Substitutions in a nanobody against a YbaB/EbfC family protein

The target was a YbaB/EbfC family nucleoid-associated protein from Saccharothrix.

Target sequence: MDPAAYRRLADHLRAVRQGMAGIRASADSPDGLITATVDARGELLDLELNPRVYRDPDADGLSGRIVATVAEATRLAQDQVAALTKRLMP

Starting nanobody, numbered sequentially along the chain: EVQLVESGGGLVQAGGSLRLSCAASGFIDGIILSTWYRQAPGKEREWVAAIGRSGETDYADSVKGRFTISRDNSKNTVYLQMNSLKPEDTAVYYCNVAVLGPGYSVIHYWGQGTQVTVSS

Structure prediction before any mutation:
Amino acid sequence: MDPAAYRRLADHLRAVRQGMAGIRASADSPDGLITATVDARGELLDLELNPRVYRDPDADGLSGRIVATVAEATRLAQDQVAALTKRLMP
Amino acid sequence: EVQLVESGGGLVQAGGSLRLSCAASGFIDGIILSTWYRQAPGKEREWVAAIGRSGETDYADSVKGRFTISRDNSKNTVYLQMNSLKPEDTAVYYCNVAVLGPGYSVIHYWGQGTQVTVSS
């Protein structure tokens, strides 16, 4: 790889890394009682539970509802990463 | 390890007030919800009030306007202020703290309860 091509690739990778640092995606559970926010890696940044979550008879299933909500937020973050990569590294 | 201890219960006349406290004996990280329940003799446990991580609150209809849940993060303590008490409020009151654990599991800590008795 010639030196100029290497520098262009390095610049593009830096731009992707910088853009990924700002990615945040949020999803709500179907009933709106759980909101998860994740970063570009799918790491959880915030989890909000509406206090009404324990009024429901299925309070024991809360872990599964959290997992599903985080998974949806992660899919949205992955879409943003893909869009960013497509834009910055055609 | 970590234990929740309720206090502040007692005997009070109708119309009176009590403040319940729920204190953790150790550090709890990752609290997502704190909840008060109550159970009267011969009845099923009843959800009373809850406070979320951001401070949002909710109440059972039977206590709304009379009870207030609050939290003091510096003391790692949750409170239930109970005003305008009625004989129907007589129960053992329990504190529950939900914590987010590994793999998004939810771990519950329970106190042993504190008795509230409201006489007419």
């Amino acid at each position: 790889m010639d030196p100029a091509a290497y520098r262009r690739l390095a610049d593009h990778l830096r731009a992707v890394r910088q853009g990924m640092a700002g990615i945040r995606a949020s999803a709500d559970s179907p009933d709106g009682l759980i909101t998860a926010t994740v970063d570009a890696r799918g790491e959880l940044l915030d989890l909000e539970l509406n206090p009404r979550v324990y009024r429901d008879p299925d309070a024991d299933g809360l872990s599964g509802r959290i997992v599903a909500t985080v998974a949806e937020a992660t899919r949205l973050a992955q879409d943003q990463v893909a869009a960013l990569t497509k834009r910055l590294m055609p | 390890e970590v234990q929740l201890v309720e206090s502040g219960g007692g005997l009070v006349q109708a119309g009176g007030s009590l403040r319940l406290s729920c204190a953790a004996s150790g550090f709890i990280d990752g609290i997502i919800l704190s909840t008060w329940y109550r159970q009267a003799p011969g009845k099923e446990r009843e959800w009373v009030a809850a406070i979320g991580r951001s401070g949002e609150t909710d109440y059972a209809d039977s206590v709304k306007g009379r009870f207030t849940i609050s939290r003091d993060n510096s003391k790692n303590t949750v409170y239930l202020q109970m005003n305008s008490l009625k004989p129907e409020d007589t129960a053992v009151y329990y504190c529950n703290v939900a914590v987010l654990g590994p793999g998004y599991s939810v771990i519950h800590y329970w106190g042993q309860g504190t008795q509230v008795t409201v006489s007419s």

The structures and binding effects described here, however plausible, were computed and not measured.

The first variant carried D58L, and its predicted affinity for the target worsened. In CDR2 of the binder, Asp58 had lain against the target's Pro51 and Arg52 and formed a salt bridge with Arg55. Leucine is similar in size but uncharged, so the loss of that pairing was a likely cause, although the variant could not be placed reliably on the target.

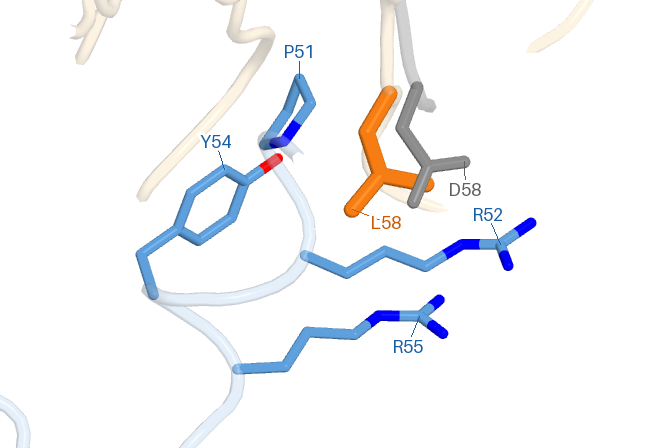
D58L near the target's Pro51, Arg52, Tyr54 and Arg55, with the old side chain gray, the new one orange and target residues blue. These views use one predicted model apiece and draw its polar contacts as dashes; the discussion ignores those that don't recur across predictions.

With L100G/G103D in place, the binder was predicted to underperform the parent sequence. In CDR3, Leu100 had rested on the target's Leu47 and Ile66, while Gly103 only grazed Val67. No dependable pose emerged. Removing a hydrophobic side chain or bringing a charge near a nonpolar surface could each have been responsible.

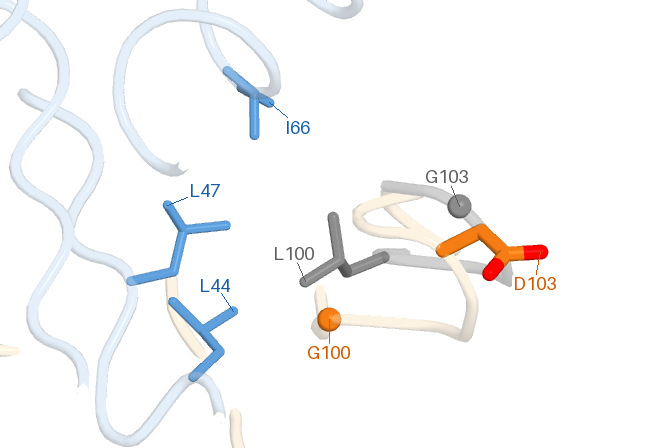
L100G/G103D with the target's Leu44, Leu47 and Ile66.

V106S was expected to leave the complex about as stable as before. The binder's Val106, in CDR3, had contacted the target's helical Leu62 and Ser63, with a backbone hydrogen bond to the latter. Serine instead touched and hydrogen-bonded to the target's Tyr54. Elsewhere, the binder's Asp58 and Tyr59 lost their bonds to Arg55, and Leu100 left Ile66. Gains and losses may have balanced, and Val106 was kept.

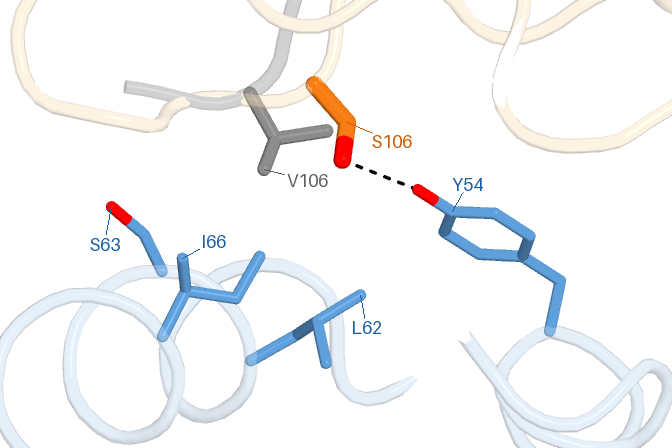
V106S with the target's Tyr54, Leu62, Ser63 and Ile66.

Tighter binding was computed for E56S/H108I, which became the parent sequence. In CDR2, Ser56 kept the glutamate's contact with the target's Pro51 and added a hydrogen bond to Glu48, perhaps also relieving repulsion between the acids. In CDR3, Ile108 gave up the histidine's hydrogen bond to the target's Tyr54 but lay against that ring and Ala59. Neither substitution could be credited alone.

The surroundings shifted too. The binder's framework Tyr37 bonded to the target's Tyr54 backbone and met Pro57, while Trp47 reached Arg52. The binder's Val106 lost its backbone bond to Ser63, Asp58 and Tyr59 lost their bonds to Arg55, and Asp58 now paired with the target's Arg52.

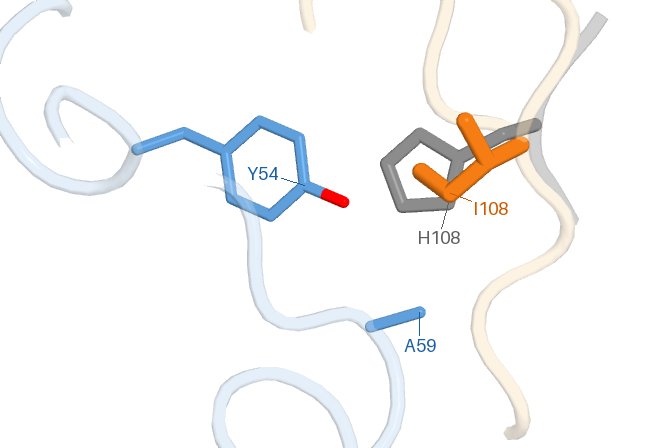
H108I with the target's Tyr54 and Ala59.

G103F roughly maintained the predicted affinity. Like the glycine before it, the phenylalanine in CDR3 only brushed the target's Val67. The large ring apparently found nothing to bury itself against, and it was not adopted.

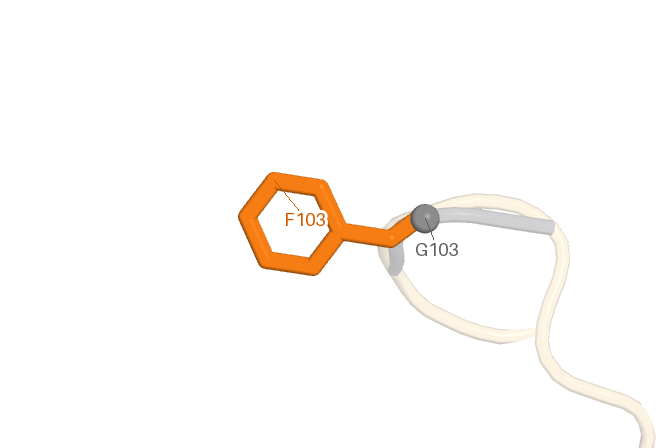
G103F, with no target residue close enough to be drawn.

With R53H in place, the binder about matched the parent sequence in the predictions. Arg53 in CDR2 had formed a salt bridge with the target's Asp46 and a hydrogen bond to the Leu47 backbone, whereas the shorter histidine hardly reached either strand residue. The contacts did not explain why this cost so little. Arg53 stayed.

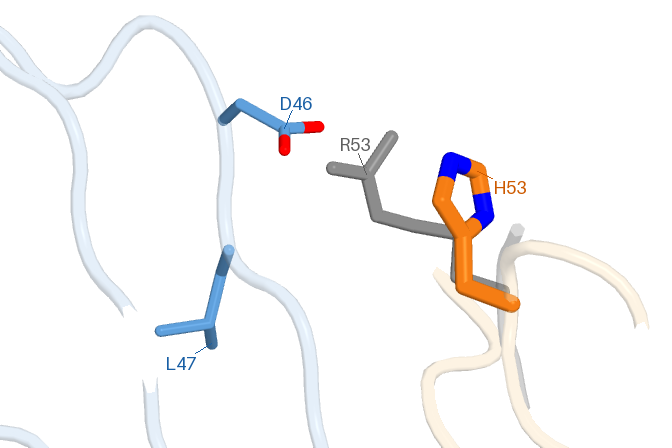
R53H with the target's Asp46 and Leu47.

D58G was expected to weaken the complex greatly. Glycine removed the binder side chain that had lain against the target's Pro51 and neutralized Arg52, and no trustworthy pose was found. Both packing and charge pairing had presumably gone.

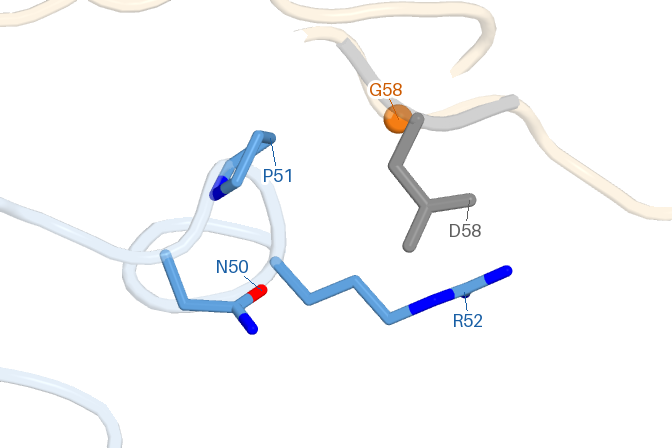
D58G laid onto the earlier design's pose, with the target's Asn50, Pro51 and Arg52.

Much weaker binding was computed for D58I, which could not be positioned with confidence. Isoleucine offered bulk for the target's Pro51 but no charge for Arg52, suggesting that hydrophobic contact could not replace the aspartate's salt bridge.

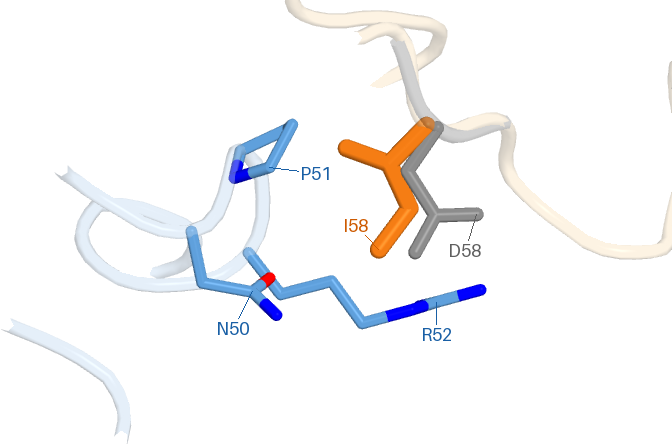
D58I laid onto the earlier design's pose, with the target's Asn50, Pro51 and Arg52.

G52T improved the predicted affinity and was carried forward. The binder's Gly52, in CDR2, had scarcely touched the target's Pro51, while threonine settled against both Leu49 and Pro51. Its small branched side chain probably filled a gap beside these nonpolar residues, outweighing the loss of contact between the binder's Leu100 and the target's Leu47.

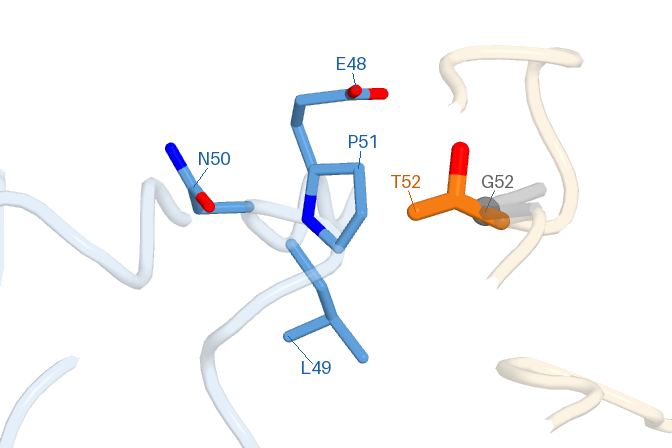
G52T with the target's Glu48, Leu49, Asn50 and Pro51.

With D58W in place, the binder was predicted to fall far below the parent sequence. No reliable pose was obtained. Tryptophan lacked the charge that had paired the aspartate with the target's Arg52, and its large ring may also have crowded Pro51.

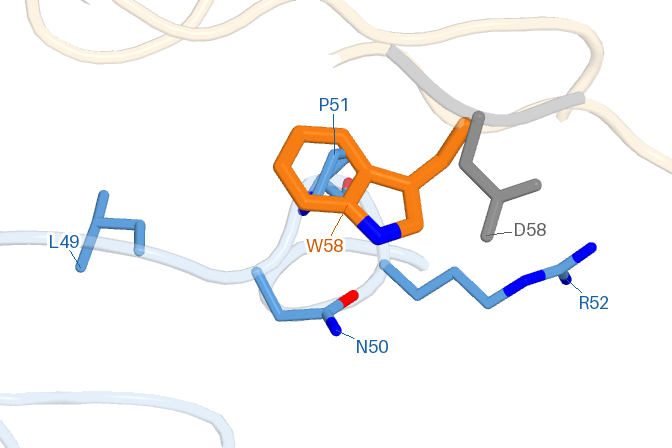
D58W laid onto the earlier design's pose, with the target's Leu49, Asn50, Pro51 and Arg52.

I108D was expected to strengthen the complex, and it joined the parent sequence. Aspartate gave up the isoleucine's contact with the target's Ala59 but stayed against Tyr54 and hydrogen-bonded to it. A carboxylate is a good partner for a tyrosine, though the original histidine had also bonded there, so the bond alone may not explain the gain.

Elsewhere, the binder's Arg45 formed a salt bridge with the target's own Asp58, and Leu100 returned to Leu47. The binder's Val106 left Ala59 and regained its backbone bond to Ser63, while Tyr104 lost its own bond to that serine.

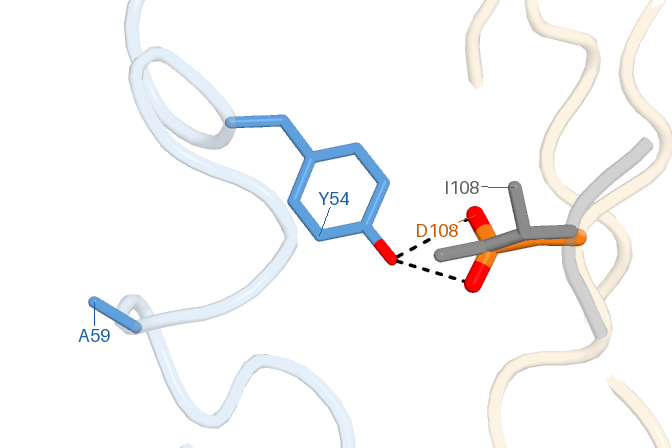
I108D with the target's Tyr54 and Ala59.

Essentially unaltered binding was computed for S56F. The binder's Ser56 by then only rested on the target's Pro51, and phenylalanine added contact with Glu48. An aromatic ring probably gained little from a charged neighbor, and the serine was retained.

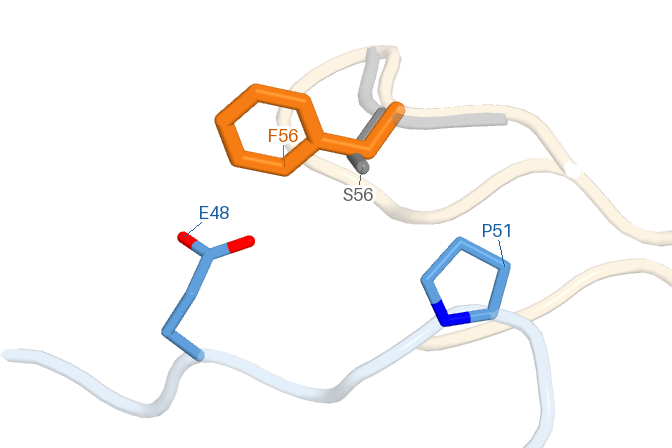
S56F with the target's Glu48 and Pro51.

D58N/S105T sharply worsened the predicted affinity and left the pose uncertain. The binder's Ser105, in CDR3, had only skimmed the target's Ser63. Asparagine kept the shape of Asp58 without the charge that paired with the target's Arg52, making it the likelier cause, but an effect of the threonine could not be excluded.

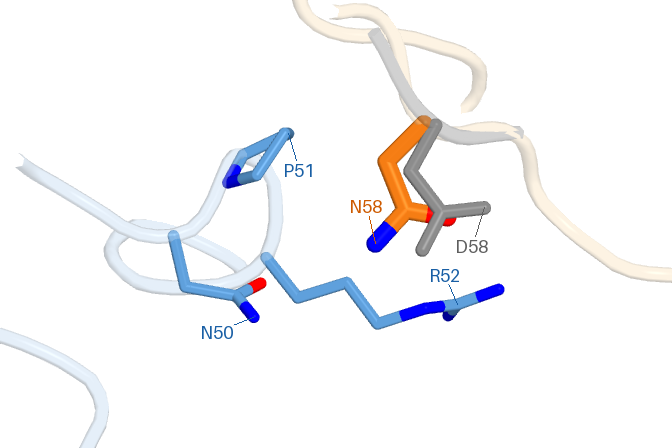
D58N laid onto the earlier design's pose, with the target's Asn50, Pro51 and Arg52.

With D58R in place, the binder was predicted to underperform the parent sequence by a wide margin. There was no credible pose to inspect, but a positive charge facing the target's Arg52 would plausibly have turned attraction into repulsion.

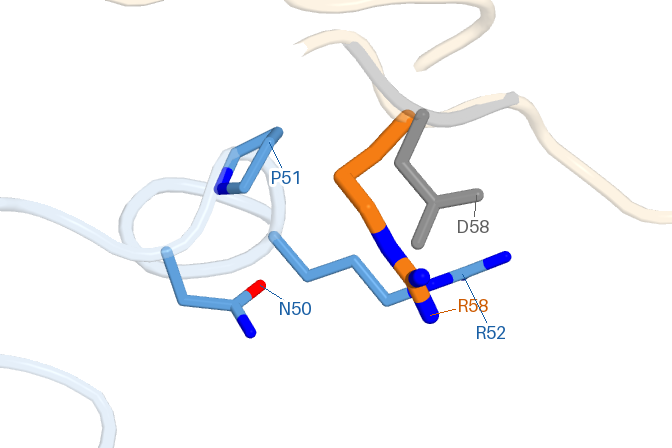
D58R laid onto the earlier design's pose, with the target's Asn50, Pro51 and Arg52.

A50V was expected to weaken the complex severely. In CDR2, valine lay on the target's Pro51 just as alanine had, and the binder's Leu33 gained contact with Leu49. However, the binder's Tyr37 lost its hold on the target's Tyr54 backbone and Pro57, and Arg45 lost its salt bridge to the target's Asp58. The extra bulk may have levered the framework away from this loop.

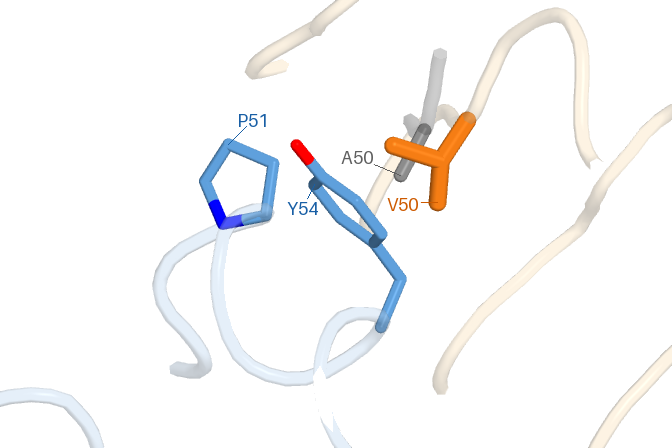
A50V with the target's Pro51 and Tyr54.

Little change in binding was computed for Y59F. The binder's Tyr59, in CDR2, had bonded to the target's Arg52 through its backbone, and phenylalanine did the same. The hydroxyl therefore seemed dispensable, but removing it brought no gain, and Tyr59 remained.

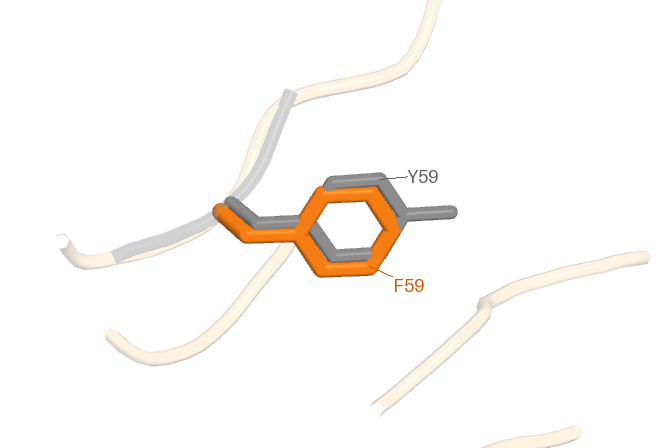
Y59F, with no target residue close enough to be drawn.

D58Q greatly lowered the predicted affinity, and the variant had no well-defined pose. Glutamine is polar but longer than aspartate and neutral. Hydrogen-bonding ability apparently could not stand in for a negative charge beside the target's Pro51 and Arg52.

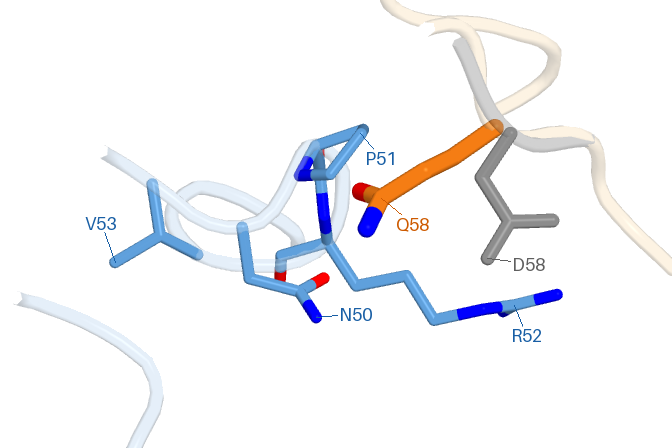
D58Q laid onto the earlier design's pose, with the target's Asn50, Pro51, Arg52 and Val53.

With L33I in place, the binder was predicted to outperform the parent sequence, and the substitution was kept. Leu33 in CDR1 had by then touched only the target's Tyr54, whereas isoleucine reached Leu49, Pro51 and Tyr54. Branching nearer the backbone seemed to suit this hydrophobic patch. The binder's Tyr104 regained its backbone bond to Ser63 as Val106 lost its own and returned to Ala59. The binder's Arg45 salt bridge and the contact of Leu100 with the target's Leu47 disappeared.

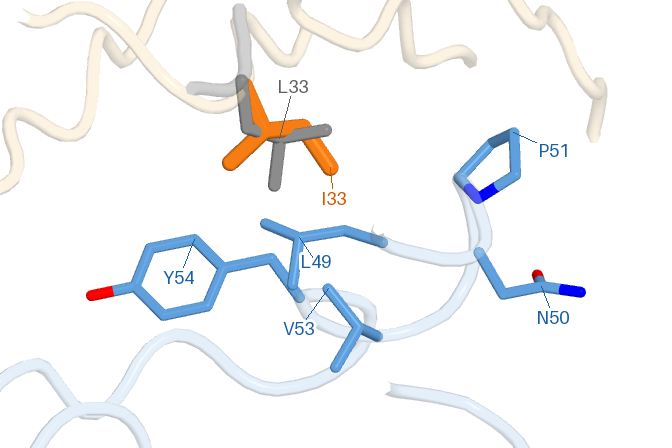
L33I with the target's Leu49, Asn50, Pro51, Val53 and Tyr54.

The best design overall carried L33I/G52T/E56S/H108D relative to the start. It was predicted to bind far better than the starting nanobody, with a confidently modelled interface.

Final sequence: EVQLVESGGGLVQAGGSLRLSCAASGFIDGIIISTWYRQAPGKEREWVAAITRSGSTDYADSVKGRFTISRDNSKNTVYLQMNSLKPEDTAVYYCNVAVLGPGYSVIDYWGQGTQVTVSS

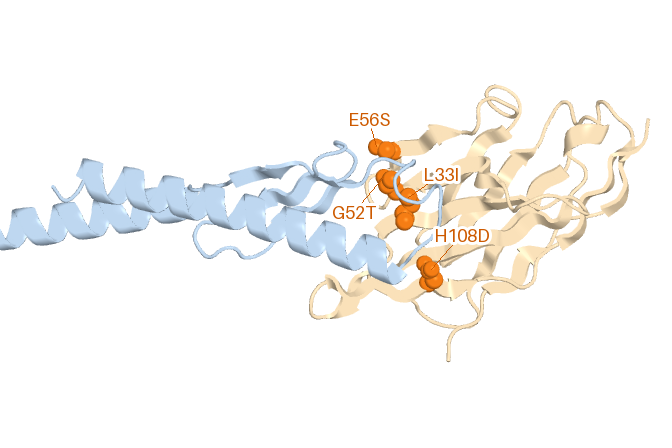
The whole final complex, with the target pale blue, the binder pale orange and the side chains that differ from the start as orange spheres.

Above all, the predictions favored aspartate at binder position 58, against the target's Pro51 and paired with Arg52. Every variant replacing it fared worse, whether the new residue was tiny, hydrophobic, neutral polar or positive. Around the target's Leu49, Pro51 and Tyr54, they favored closely fitting side chains: isoleucine at binder position 33, threonine at 52 and alanine at 50, where even valine appeared too large. The target's Tyr54 was best served by aspartate at binder position 108, with the binder's Tyr37 bonding to its backbone.

In CDR3, the favored design kept Tyr104 on the target's Leu44, Ile66, Val67 and Val70, and Val106 on Ala59, Leu62 and Ser63. Binder positions 53, 56, 59, 103 and 106 tolerated the single substitutions tried, but aromatic bulk at 56 or 103 earned nothing. The changes to avoid, according to the predictions, were losing the acid at 58, enlarging residue 50, and combining glycine at 100 with aspartate at 103.